Reshaping a minibinder against a DUF3253 protein

The target was a small DUF3253 domain-containing protein from Hyphomicrobiales bacteria.

Target sequence: MTSAAEIEAQMRQRLLGLDEGRSIDPTELARALAGPDEKVWRRLMGPIRGTAIRLALAGDATILRKGKQADPNDFKGVYRIGRPSEAVE

Starting design, an 83-residue minibinder: NGLSEEQREEIIRIILRYVPPYIRKVVAEEPISEEELIELAAHYGYEAVMEDVEFPLSPEQYDQMLDIVDYYAEEIVKEAFSQ

Backbone model:
Amino acid sequence: MTSAAEIEAQMRQRLLGLDEGRSIDPTELARALAGPDEKVWRRLMGPIRGTAIRLALAGDATILRKGKQADPNDFKGVYRIGRPSEAVE
Amino acid sequence: NGLSEEQREEIIRIILRYVPPYIRKVVAEEPISEEELIELAAHYGYEAVMEDVEFPLSPEQYDQMLDIVDYYAEEIVKEAFSQ
């Protein structure tokens, strides 16, 4: 089973490689970690959400809904994972 | 400009075709919380719409589609948990 540490490492790696304005699809990350079998990769969706929330609260990622930052402590629906916000922009 | 009535109906049709059977299968296969299942249903519905929709979506139409997906994912799951 894919560990939380593996999920975080892969998420951080993808964030580092992310072009400006782009974001990570949680289901694509799940498939990359667990393979194409939906029954297998869907089990990672909860852990991926938890990791995304932890990184967002740490300032290392953002939770995105409709291209805008959502509250990591209170969001619902389809989301994507983006680069951390820059305060000096 | 937003989704036309025809476009909205097509999106809903796709969601209702794929999401309810998927939800029933997931619930039958493993214990899962309502909140976790809503999240899974929303992403599954989103992928189904993006795979099957036959028209391009403007940014406004895309946002409206996400609202539709989120609404129906929640309603379908709530109904399944009410059973």
């Amino acid at each position: 089973m894919t560990s939380a540490a593996e999920i975080e490492a892969q998420m951080r790696q993808r964030l580092l490689g992310l072009d400006e304005g782009r974001s990570i699809d949680p289901t694509e990350l799940a498939r990359a970690l667990a393979g194409p079998d939906e029954k297998v990769w869907r089990r990672l969706m909860g852990p991926i959400r938890g990791t995304a929330i932890r990184l967002a609260l740490a300032g290392d990622a953002t939770i995105l809904r409709k291209g805008k930052q959502a509250d990591p402590n209170d969001f619902k629906g389809v989301y994507r994972i983006g680069r951390p916000s820059e305060a000096v922009e | 400009n937003g989704l036309s009535e025809e476009q909205r109906e097509e999106i809903i049709r796709i969601i209702l075709r794929y999401v309810p059977p998927y939800i029933r299968k997931v619930v039958a296969e493993e214990p899962i919380s309502e909140e976790e299942l809503i999240e899974l249903a929303a992403h599954y519905g989103y992928e189904a719409v993006m795979e099957d929709v036959e028209f391009p979506l403007s940014p406004e139409q895309y946002d409206q589609m996400l609202d539709i997906v989120d609404y129906y994912a929640e309603e379908i799951v709530k109904e399944a948990f009410s059973q």

The site on the target spanned helices and loops. Its helices presented E38 and the basic residues R31, K39, R42 and R49, while a loop supplied R65 and K66. Target residues P26, M45, V78 and Y79 offered a more hydrophobic surface.

All structures and binding outcomes described here were computed, not measured. Each design was made from the best design so far and compared with it, and every substitution was in the binder.

1. I38F enlarged a helix 2 residue that had no steady contact with the target. The predicted verdict was a gain, and I38F was kept. The new ring lay against target K76 and G77, while binder E39 lost its salt bridge to target R49 and binder D70 lost its packing against G77. Phenylalanine probably reached a loop surface that the shorter isoleucine could not.

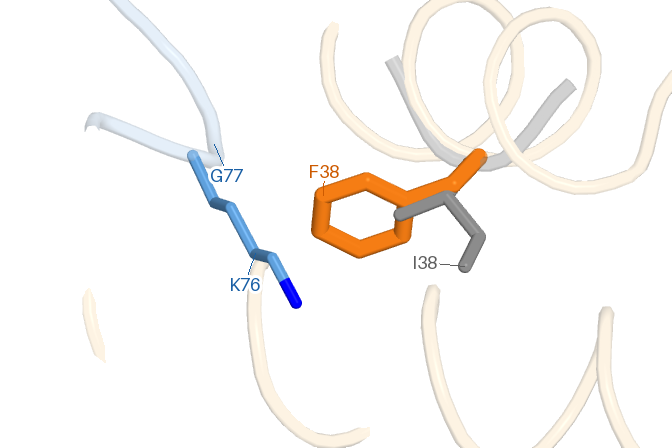
I38F beside target K76 and G77, with the old side chain in gray, the new one in orange and target residues in blue. In every panel, a dashed line is a polar contact in that particular model; the text goes by what most predictions agree on, which may be fewer bonds.

2. E39L and D63N removed two acids: E39 in helix 2 had rested against target M45 and R49, and D63 in helix 3 against target K66. Once both were introduced, the predicted interaction weakened sharply, and the pair was dropped. The binder could no longer be placed reliably, so there were no contacts to show whether one substitution or the combination was responsible.

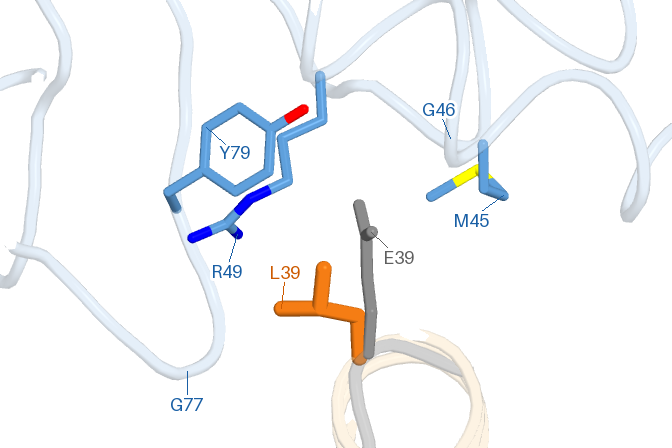
E39L laid onto the earlier pose, near target M45, R49 and Y79.

3. Y22F and Y46L replaced two tyrosines. Y22 in helix 1 had touched and hydrogen-bonded to target E38, and Y46 in helix 2 had touched target V78. Modelled binding dropped, so both tyrosines stayed. The new side chains met the same partners, but the hydrogen bond to E38 was gone. That loss or the smaller side chain at 46 may have outweighed new contacts from binder E39 and D70 to target G77.

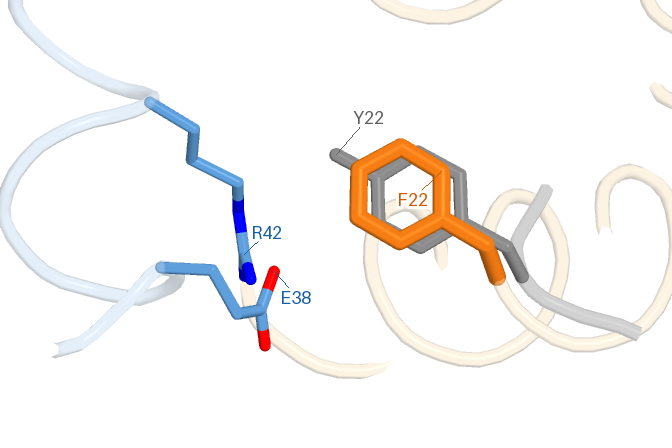
Y22F with target E38 and R42.

4. E29Q neutralized a helix 1 glutamate that had formed a salt bridge with target R42. Adding it was predicted to make binding weaker, and it was not kept. Q29 hydrogen-bonded to R42 instead. Although binder E74 gained a salt bridge to target K76 and binder K25 no longer sat near the like-charged R42, the charge pair at 29 was apparently worth more.

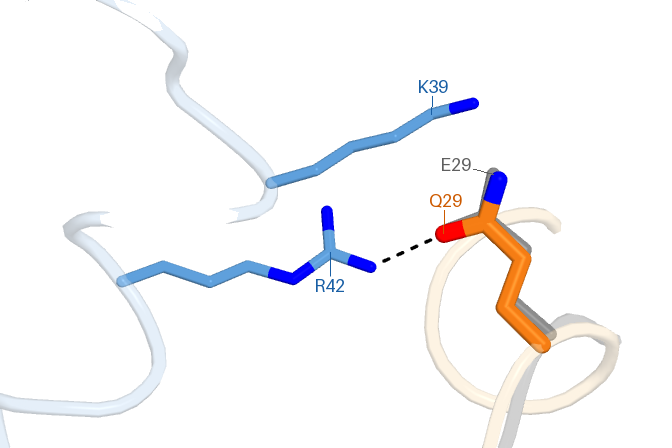
E29Q with target K39 and R42.

5. E29W and E47Y exchanged two acids for aromatics. E29 had paired with target R42, and E47 in helix 2 with target R31, though it also lay near the target's acidic D25. The computed verdict was a large loss, and the design was set aside. No dependable binding arrangement emerged. Removing two salt bridges while adding bulk was a plausible cause, but the substitutions could not be judged separately.

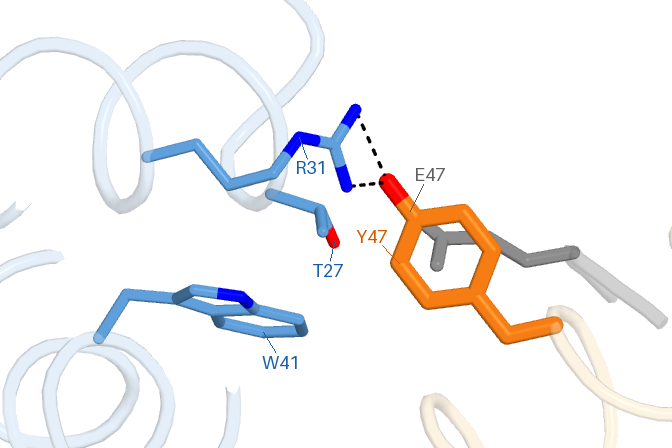
E47Y with target T27, R31 and W41.

6. D70R reversed the charge of a helix 3 residue that had made a salt bridge to target R65. With arginine in place, the predicted interaction weakened greatly, so D70 stayed. The binder's position became uncertain, probably because an attraction had turned into repulsion beside the target's basic loop.

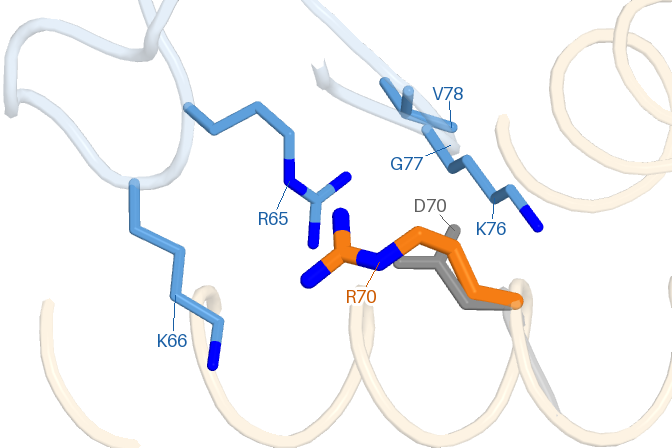
D70R laid onto the earlier pose, near target R65, K66 and K76.

7. E39L was tried again, now with Y62E in helix 3. E39 had lain against target M45 and R49, whereas Y62 had no lasting target contact. Modelled binding rose, and both substitutions joined I38F. L39 touched the same two residues, and E62 found no steady partner. Leucine may have suited methionine and the hydrocarbon stem of arginine, but neither substitution was tested alone, and the contacts did not explain the contrast with design 2.

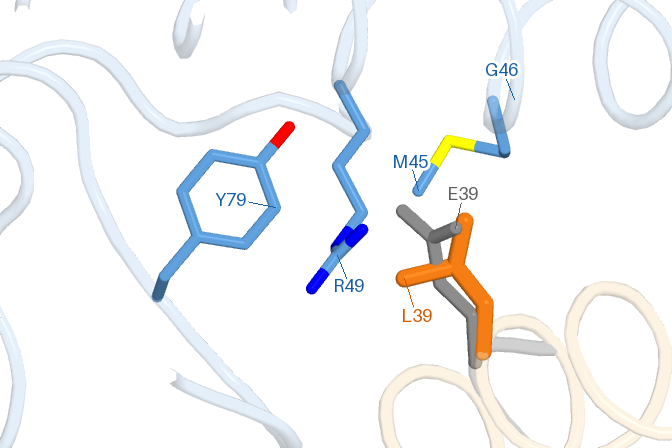
E39L with target M45, G46, R49 and Y79.

8. D63Q put a longer, neutral side chain where aspartate had touched target K66. This was expected to make binding much weaker, and D63 was retained. No trustworthy complex was obtained. The extra length may have fitted poorly beside the target loop, although this design alone could not separate length from charge.

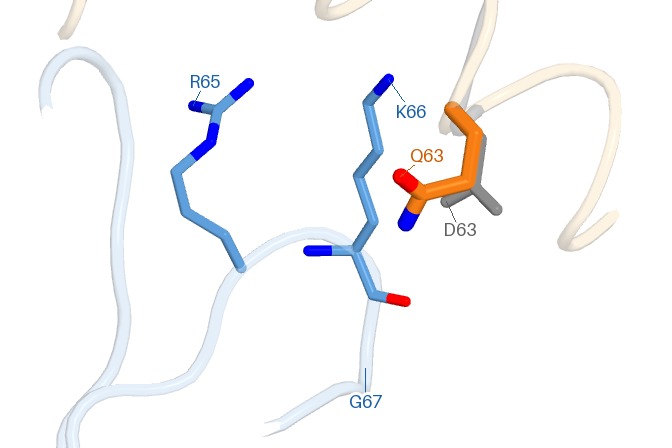
D63Q laid onto the earlier pose, near target R65, K66 and G67.

9. E30L and H43N came together. E30, in a binder loop, had formed salt bridges with target R42 and R43, while H43 in helix 2 had nestled among target P26, M45, V78 and Y79. The prediction was a large loss, and neither was kept. The binder had no convincing placement, which could have reflected the missing charge, the missing ring or both.

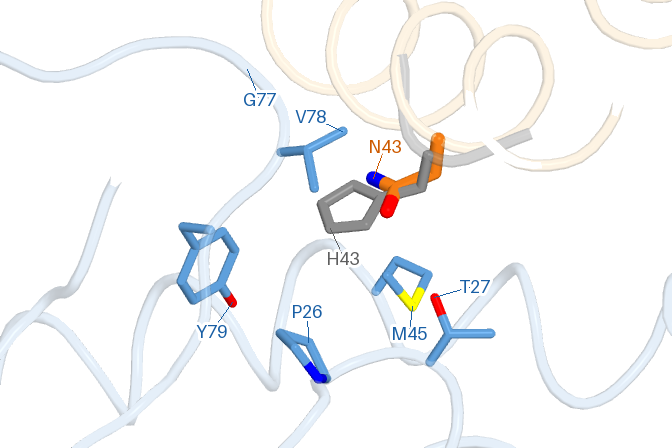
H43N among target P26, M45, V78 and Y79.

10. E30D shortened the loop acid that had paired with target R42 and R43. Once it was introduced, the computed interaction strengthened, and this became the best design so far. D30 made the same salt bridges, so the contacts did not explain the gain. A shorter side chain may have given up less flexibility on binding.

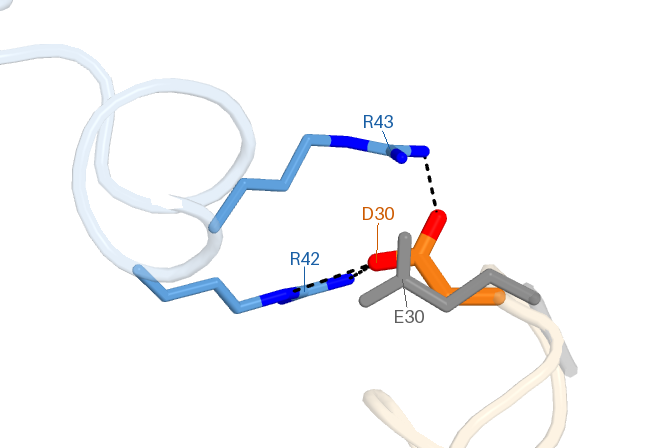
E30D with target R42 and R43.

11. F38E and D63N altered the ring that had covered target K76 and G77 and the aspartate beside target K66. Modelled binding fell steeply, and the pair was discarded. The binder shifted, neither new residue held a steady target contact, and binder E74 lost its salt bridge to K76. Losing the ring may have unseated the binder, though a contribution from D63N could not be excluded.

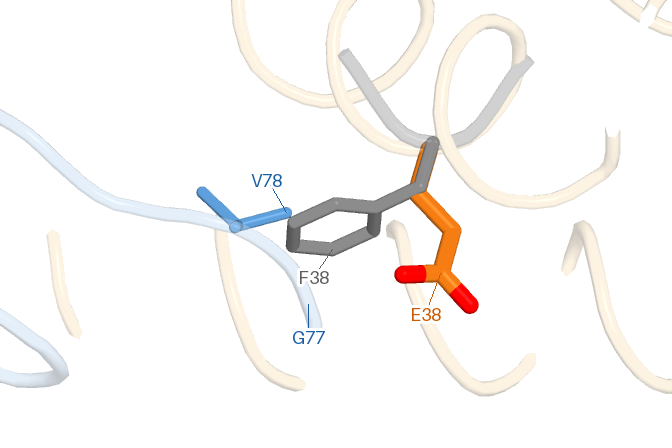
F38E near target G77 and V78, with the old binder laid onto the new pose.

12. F38I restored the original isoleucine where phenylalanine had met target K76 and G77. The reversal was predicted to make binding weaker, so F38 stayed. I38 made no steady contact and binder A42 lost touch with G77, although binder D70 gained a hydrogen bond to the backbone of target V78. As in design 1, the ring's reach seemed to matter.

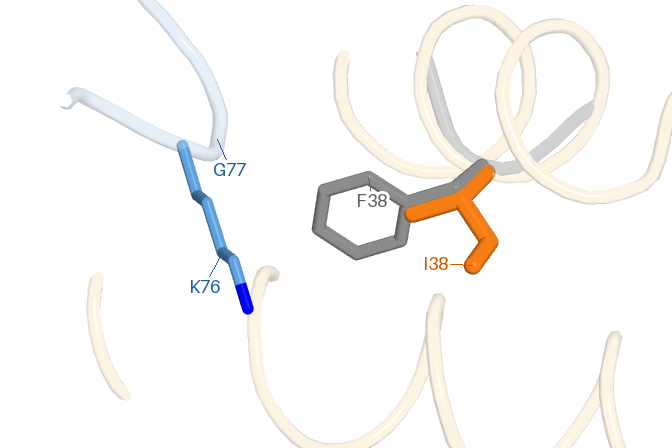
F38I with target K76 and G77.

13. V26Q and D30E changed a helix 1 valine that had leaned on target R42 and the loop aspartate paired with target R42 and R43. The computed verdict was a large loss, and both were dropped. The bound arrangement was unreliable. D30E undid an earlier gain, but glutamate had supported a defined complex before, so replacing the compact, nonpolar valine may have added to the damage.

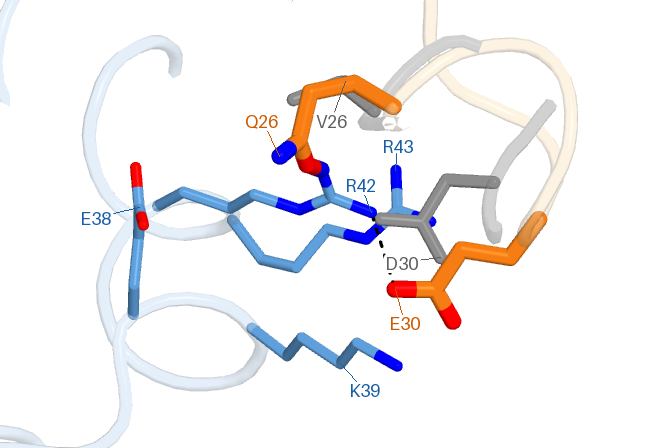
D30E and V26Q with target E38, K39, R42 and R43.

14. D63N, this time alone, turned the aspartate touching target K66 into an amide of similar size. The predicted interaction persisted about unaltered, and the best design so far kept D63. N63 still touched K66. Set beside D63Q, this suggested that length mattered more than charge here, and it pointed to F38E as the likelier problem in design 11.

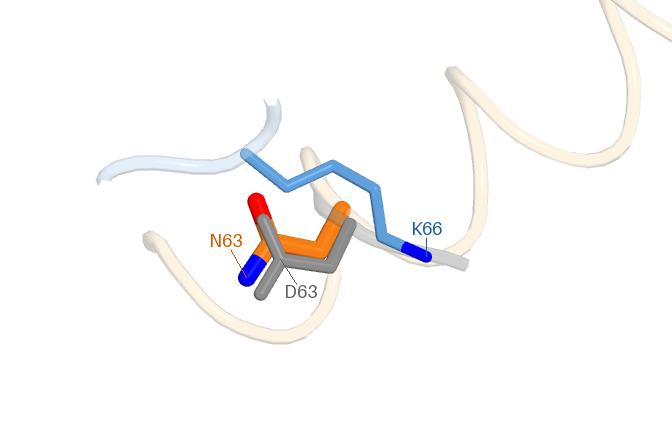
D63N with target K66.

15. L66I changed the branching of a helix 3 residue that had contacted target K66 and V78. Modelled binding rose, and the substitution was carried forward. Binder I66 touched only target K66, but binder D70 now settled against target G77 and hydrogen-bonded to the backbone of V78. The benefit may therefore have been indirect, through a better seating of the helix.

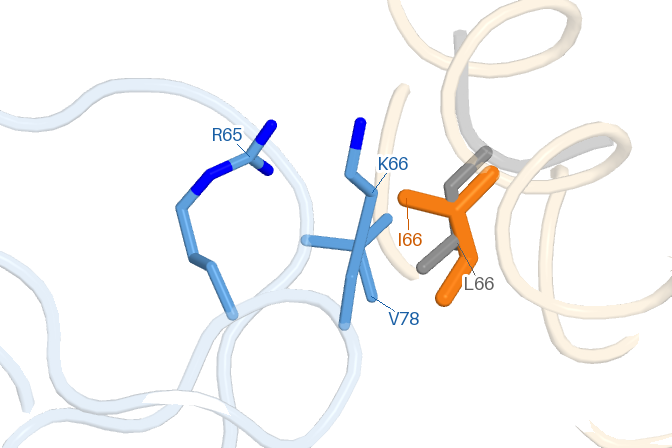
L66I with target R65, K66 and V78.

16. Q61L and D63N both lay in helix 3, where Q61 had no steady target partner and D63 had touched target K66. Adding them was predicted to make binding tighter, and both were kept. L61 made no lasting contact, N63 stayed against K66, and binder I66 now reached target V78. The earlier neutrality of D63N hinted at an indirect role for leucine, which favors helices, but Q61L was never tested alone.

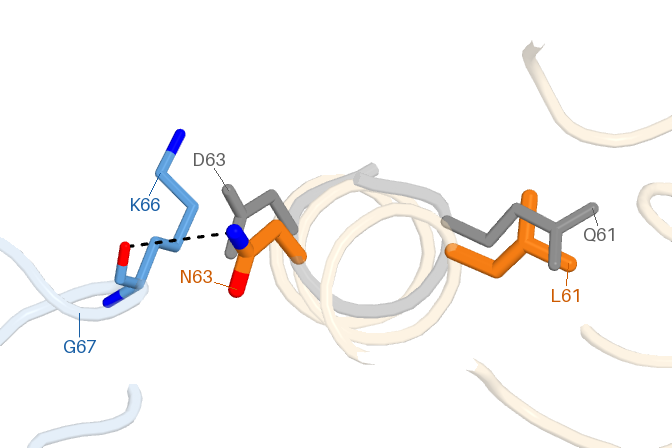
D63N and Q61L with target K66 and G67.

Design 16 was the best overall, carrying E30D, I38F, E39L, Q61L, Y62E, D63N and L66I. It was predicted to bind far better than the starting design, and its interface was modelled with confidence.

Final sequence: NGLSEEQREEIIRIILRYVPPYIRKVVAEDPISEEELFLLAAHYGYEAVMEDVEFPLSPELENQMIDIVDYYAEEIVKEAFSQ

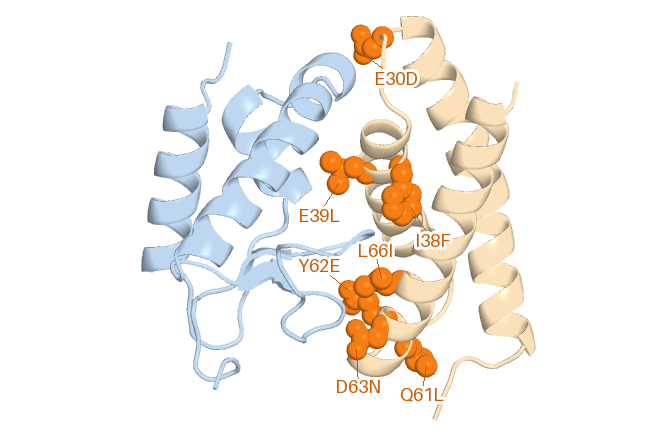
The final complex, with the target in pale blue, the binder in pale orange and side chains that differ from the start as orange spheres.

The predictions favored a binder that met this target's basic residues with acids. Binder E29 and D30 paired with target R42, with the shorter acid preferred at 30, and binder D70 paired with target R65. Binder E35, E47, D67 and E74 added salt bridges to target R49, R31, K66 and K76, respectively, though none was tested individually.

They also favored close packing: an aromatic ring at binder position 38 against target K76 and G77, isoleucine at 66 against target K66 and V78, and a short aspartate or asparagine at 63. Support was less direct, coming only from paired substitutions, for binder L39 and H43 around target M45, V26 against target R42, and tyrosines at 22 and 46 against target E38 and V78. The changes to avoid, by these predictions, were neutralizing position 29, reversing the charge at 70, lengthening 63 to glutamine and removing the ring at 38.